Substitutions in a nanobody modelled against a Methanosphaera histone family protein

The target was a histone family protein from the archaeon Methanosphaera sp. The site comprised a helical surface bearing acidic and polar side chains, together with the tyrosine-rich C-terminus of the chain. Binding was never measured, and every structure and outcome described here is a computational prediction.

Target sequence: MAKLPLTPLGRIIKNGGAERVSEDAKIALSELFEDVSADITQVALQNAESEGRKTLKAEDIEVAYKYLY

Starting nanobody: QVQLVESGGGLVQAGGSLRLSCAASGITVSNYAMGWYRQAPGKERELVAGIGSIFDDIYYADSVKGRFTISRDNAKNTVYLQMNSLKPEDTAVYYCAAYDLGRGGQQYWGQGTQVTVSS

Co-folded model of the target and the binder:
């Protein structure tokens, strides 16, 4: 499956308070981030398109987050 | 199978009000991000109002804040859009949408209901 790099995810998980992190936990988090990012990106692109823009802005991400969640 | 059926559109004079309804089947509206989009002639479809699926946060586009109110009736499995102080620029086809979080791309659409605001 497509994956984010796992080493940075391991650091994020440890910074969140984990003492040890399994490889399967990093993979699970990577897949979750991809799923969340796909949902947010789909709605954010709709918002940019409705404003006649091709460039995704931070405000589009915020709109998508507020609508979806 | 998911079905979203809009109703309540029509012709109304500027300053008037309409209430749109979106009756859902095949989903429970409280478990989905529910929203109203509109598409005016010559324009792209735009998100007008939404209720989030996790925190129930409510979103409004700047162009409708203070005039439109989205609400949800879980007992009737229905989402509403109360549109007050209507303007000619609100003229559009209004679509109900349900977004199923996870793996991207799963958004369900109704057939749309026409709202026409005359000056």
């Amino acid at each position: 499956m497509a994956k984010l790099p796992l080493t940075p995810l391991g650091r994020i998980i440890k910074n969140g308070g984990a003492e040890r992190v399994s490889e399967d936990a990093k993979i699970a988090l990577s897949e979750l981030f991809e799923d969340v990012s796909a949902d947010i990106t789909q709605v954010a692109l709709q918002n940019a398109e409705s404003e006649g823009r091709k460039t995704l802005k931070a405000e589009d991400i915020e709109v998508a987050y507020k609508y979806l969640y | 199978q998911v079905q979203l059926v809009e109703s309540g559109g029509g012709l109304v004079q500027a300053g008037g009000s309409l209430r749109l309804s979106c009756a859902a089947s095949g989903i429970t509206v409280s478990n989905y991000a529910m929203g109203w989009y509109r598409q005016a002639p010559g324009k792209e479809r735009e998100l007008v109002a939404g209720i989030g699926s996790i925190f129930d946060d409510i979103y409004y586009a700047d162009s409708v804040k203070g005039r439109f109110t989205i609400s949800r009736d879980n007992a009737k499995n229905t989402v509403y859009l109360q549109m007050n102080s209507l303007k000619p620029e609100d003229t559009a086809v209004y679509y109900c949408a349900a977004y199923d979080l996870g793996r991207g791309g799963q958004q369900y659409w109704g057939q749309g209901t026409q709202v026409t605001v005359s000056s």

Residues are numbered sequentially along each chain, without an antibody numbering scheme. In the starting model, the binder's CDR2 paired backbone to backbone with target Y67, L68 and Y69, while CDR3 lay along the helix carrying target D35, D39, Q42 and Q46. Each trial was compared with the parent sequence, meaning the best design up to that point.

In trial 1, the binder with G105A was predicted to underperform the parent sequence by a wide margin. The backbone of this CDR3 glycine had hydrogen-bonded to target Q42, and the variant could not be placed reliably on the target. The added methyl group may have crowded the helix or restricted the loop's conformation.

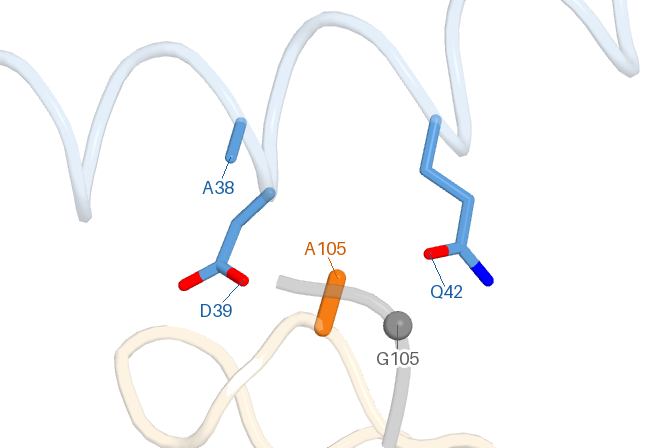
G105A overlaid on the parent pose, with the old residue in gray, the new one in orange and target A38, D39 and Q42 in blue. Each close-up shows one of several predicted models, with close polar atoms joined by dashes; the text goes by what most predictions agree on, which may be fewer bonds.

Upon Y99W in trial 2, the complex was predicted to form far less readily. In CDR3, Y99 had hydrogen-bonded to target D39 and Q42 and rested against both, as well as V43 and L68. No dependable binding mode emerged with tryptophan, which lacks the hydroxyl and may have been too bulky.

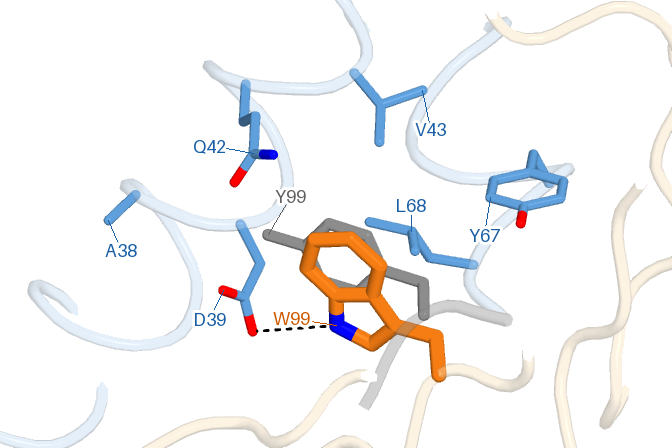
Y99W among target D39, Q42, V43, Y67 and L68.

Following L101I in trial 3, the binder was expected to hold the target much less tightly. The CDR3 leucine had lain against target D39, L68 and Y69, whereas the variant's placement was uncertain. Isoleucine is similarly hydrophobic but branches nearer the backbone, suggesting that shape mattered here.

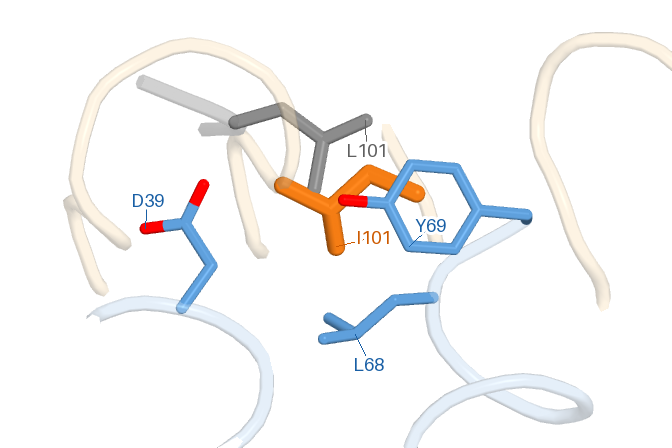
L101I overlaid on the parent pose, beside target D39, L68 and Y69.

In trial 4, predicted affinity for the D100R variant went up, and it became the parent sequence. The CDR3 aspartate had made no consistent target contact, and arginine only grazed target D39. Direct contacts therefore explained little, although reversing a negative charge near an acidic helix may have helped.

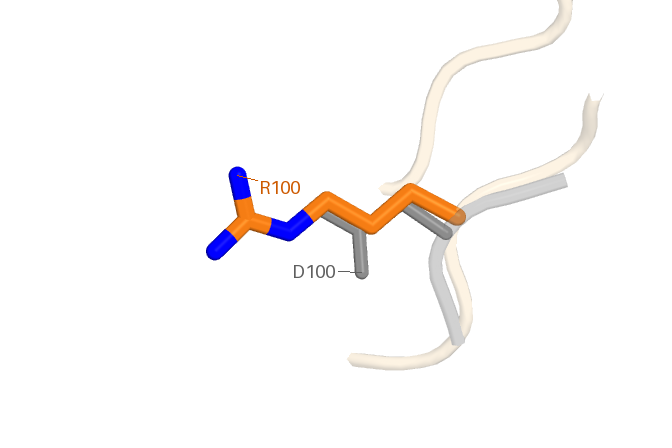
D100R, with no target residue close enough to be drawn.

In trial 5, the binder with G52K+R100K fell far short of the parent sequence in the prediction and had no well-defined position on the target. G52 in CDR2 had formed a backbone hydrogen bond with the backbone of target Y67, while R100 had only brushed target D39. A lysine at 52 could have obstructed this pairing, but neither substitution was tested alone.

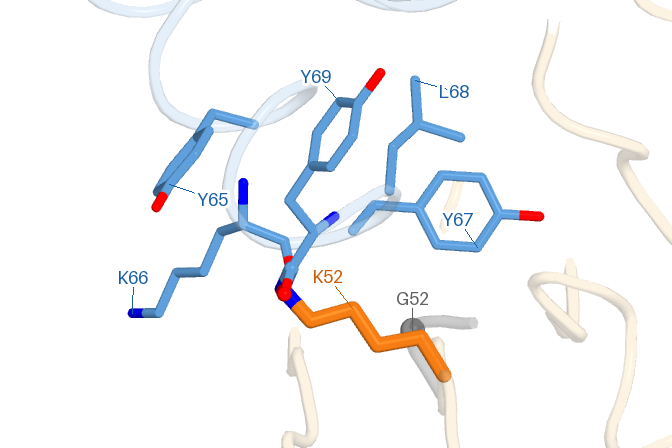
G52K beside target residues Y65 to Y69.

Upon M34D in trial 6, the modelled complex formed about as readily, and the substitution was not kept. Both side chains at this CDR1 position made only marginal contact with target Y67. Position 34 usually faces the nanobody core, so this result did not establish that a charge there would be harmless to folding.

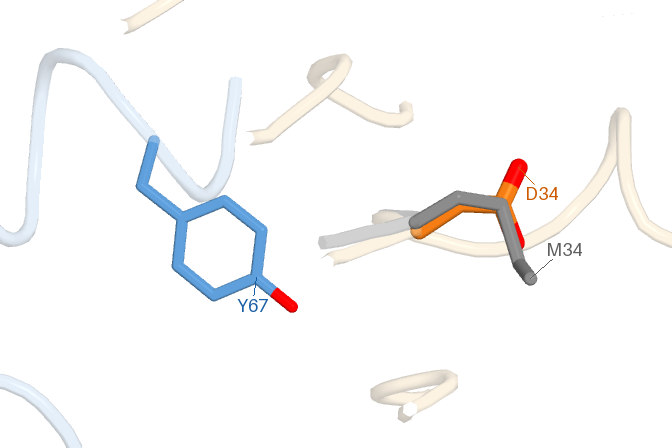
M34D near target Y67.

Following S53M in trial 7, the binder was predicted to bind less tightly. S53 in CDR2 had hydrogen-bonded to the backbone of target L68 through both its main chain and its hydroxyl. Methionine retained only the main-chain bond, so loss of the hydroxyl was the likely cost.

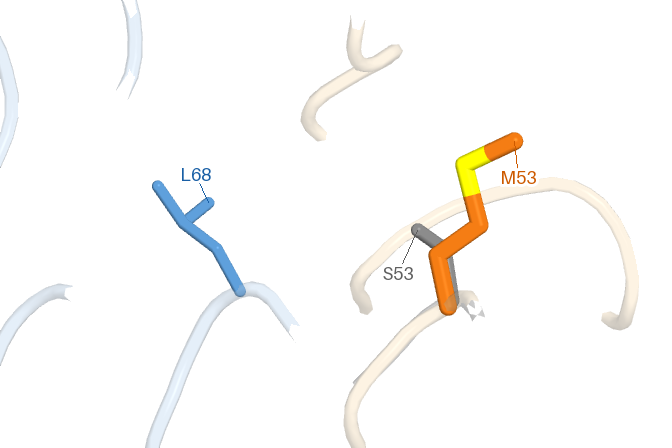
S53M beside target L68.

In trial 8, predicted affinity for the G102D variant went down. The backbone hydrogen bond from this CDR3 position to target D39 survived. The decline may instead have reflected repulsion between the new carboxylate and the acidic helix.

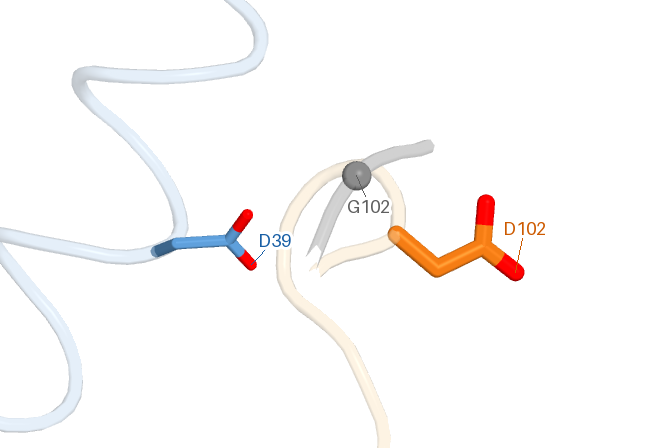
G102D beside target D39.

In trial 9, the binder with I58T was computed to roughly match the parent sequence, which was retained. Neither residue at this CDR2 position engaged the target consistently. Binder R103 recovered a salt bridge to target D35 seen in the starting model, without evident benefit.

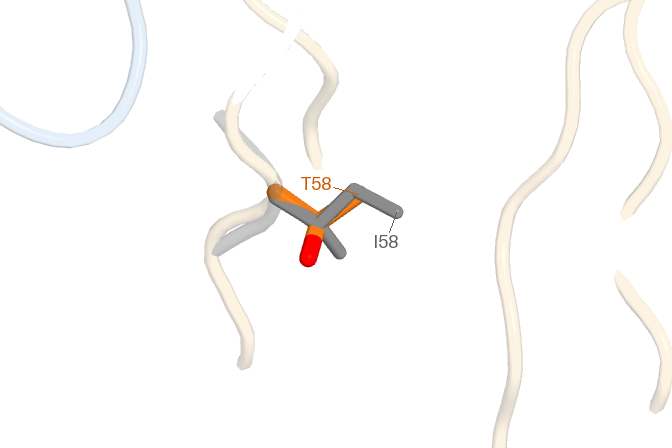
I58T, with no target residue near enough to be shown.

Upon Y99L in trial 10, the complex was expected to form much less readily. Leucine still touched target L68 but gave up the tyrosine's contacts with D39, Q42 and V43. New hydrogen bonds from binder D56 to target Y69 and binder Q107 to target Q42 did not compensate, suggesting that hydrophobicity alone was insufficient at position 99.

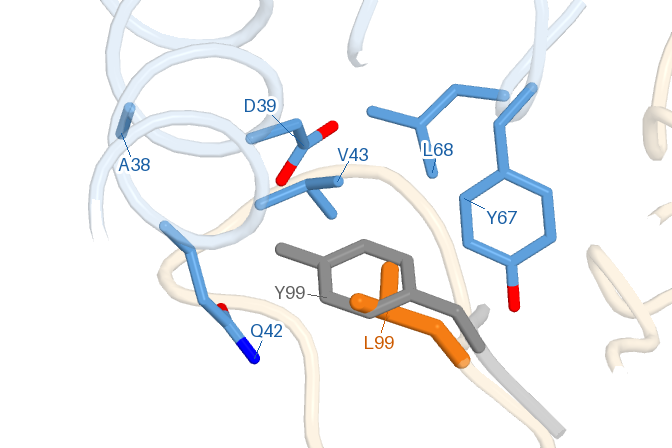
Y99L among target D39, Q42, V43, Y67 and L68.

Following Y99N in trial 11, modelled binding was far weaker. Asparagine hydrogen-bonded to target Y67 and touched L68, but was apparently too short to reach D39 and Q42. Binder A33 and G52 also lost their backbone hydrogen bonds to target Y67.

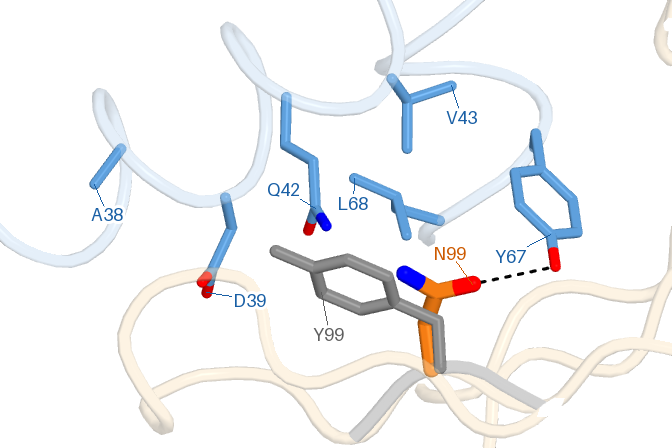
Y99N with target D39, Q42, V43, Y67 and L68.

In trial 12, predicted affinity for the Y59R+Q107P variant dropped sharply. Y59 in CDR2 had rested on target V63 and K66, and Q107 in CDR3 had hydrogen-bonded to target Q46. The variant yielded no trustworthy arrangement of the complex. A positive charge beside target K66, a proline constraining CDR3, or both could have been responsible.

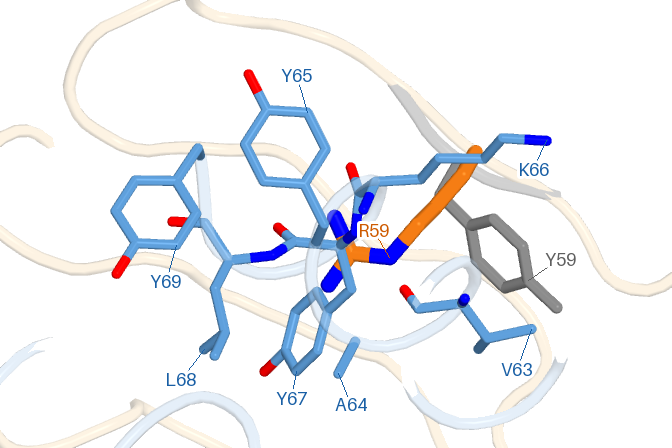
Y59R overlaid on the parent pose, beside target residues V63 to Y69.

In trial 13, the binder with M34L+Y99R was predicted to underperform the parent sequence greatly. L34, like methionine, scarcely met target Y67. R99 kept a hydrogen bond to target Q42 and contact with V43 and L68, but no longer engaged D39. Binder A33 and G52 lost their backbone bonds to target Y67, although binder R103 gained a salt bridge with target D35. The earlier replacements of Y99 made that position the likelier cause.

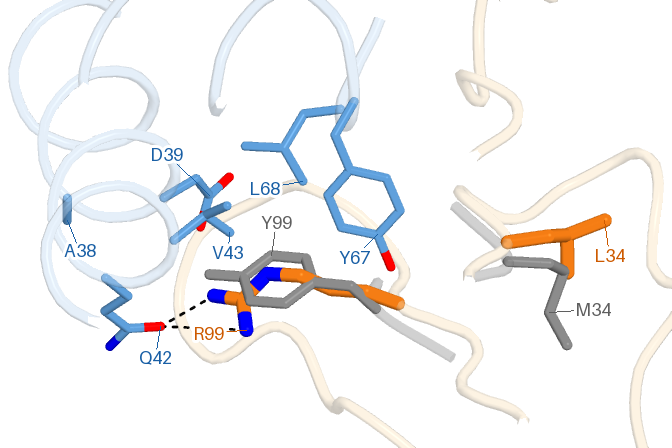
M34L+Y99R with target D39, Q42, V43, Y67 and L68.

Upon D57Q+G102R in trial 14, the complex was predicted to form more readily, and both substitutions were carried forward. In CDR2, D57 had only skimmed target Y69, whereas Q57 hydrogen-bonded to the backbone of target Y65 and lay against Y65, K66 and Y69. R102 preserved the backbone bond to target D39, contacted L32 and formed a salt bridge with D35. Elsewhere, binder D56 and G105 gained backbone hydrogen bonds to target Y69 and Q42, respectively, while binder Y99 lost its bond to Q42. Either substitution could have supplied the gain.

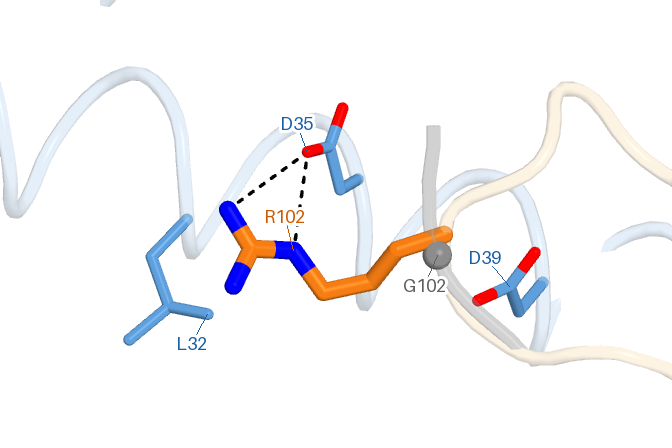
G102R beside target L32, D35 and D39.

Following A97H in trial 15, the binder was expected to bind more tightly and became the parent sequence. The alanine at the base of CDR3 had hardly reached target Y67, whereas histidine lay against it and hydrogen-bonded to it, plausibly filling unused space. A backbone bond to target Y67 shifted from binder A33 to G35, and binder F55 gained contact with target Y65. These gains apparently outweighed the loss of binder Y99's contact with target V43 and binder G105's bond to target Q42.

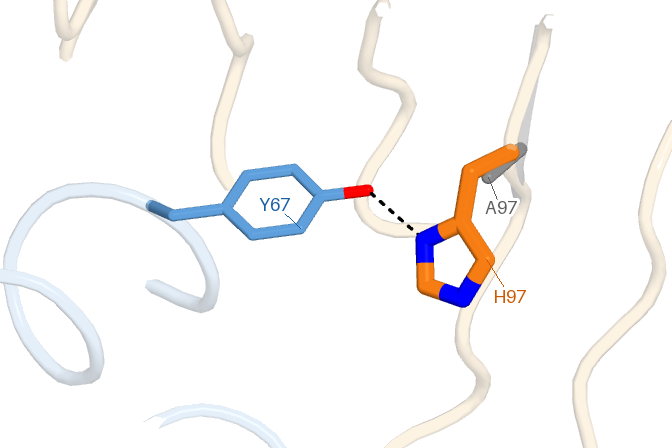
A97H beside target Y67.

In trial 16, predicted affinity for the F55P+R102G variant fell steeply. F55 in CDR2 had lain against target Y65 and Y69 and paired with the Y69 backbone. Proline, which lacks an amide hydrogen, made only a glancing contact with Y69, and binder G52 and S53 lost their hydrogen bonds to target Y67 and L68. G102 kept the backbone bond to target D39 but relinquished L32 and D35. Both parts of the interface suffered, so the loss could not be assigned to one substitution.

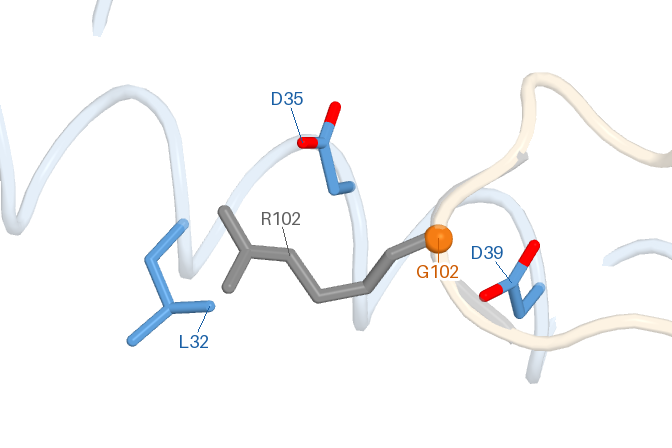
R102G beside target L32, D35 and D39.

The best design came from trial 15 and carried D57Q+A97H+D100R+G102R. It was predicted to bind far better than the starting nanobody, and its interface was modelled with confidence.

Final sequence: QVQLVESGGGLVQAGGSLRLSCAASGITVSNYAMGWYRQAPGKERELVAGIGSIFDQIYYADSVKGRFTISRDNAKNTVYLQMNSLKPEDTAVYYCHAYRLRRGGQQYWGQGTQVTVSS

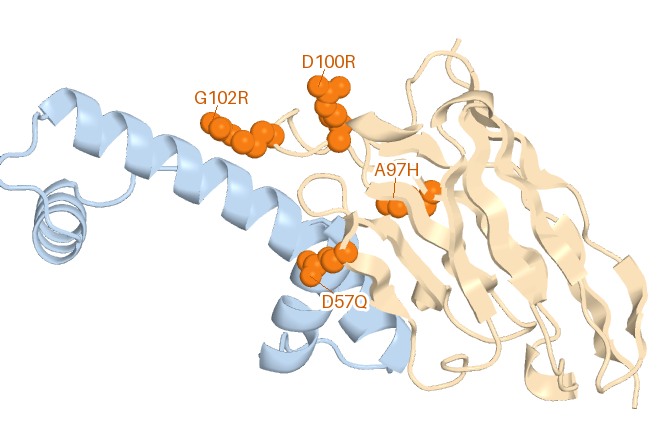
The final complex, with the target in pale blue, the binder in pale orange and side chains that differ from the start as orange spheres.

Overall, the predictions favored a binder that held both the target's C-terminus and its acidic helix. At the C-terminus, they favored an intact CDR2 backbone pairing with target Y67 to Y69, with serine at binder position 53 and a hydrogen-bonding histidine ring at 97 against target Y67. Glycine at binder 52, aromatic residues at 55 and 59, and glutamine at 57 were also supported, though only by paired substitutions. Along the helix, the favored binder residues were tyrosine at 99 and leucine at 101, each bridging to target L68, together with glycine at 105, arginine at 100 and probably arginine at 102. The predictions argued against acidic side chains at binder 100 or 102, every replacement tried for Y99, even the modest changes L101I and G105A, and, less certainly, proline within the contacting loops.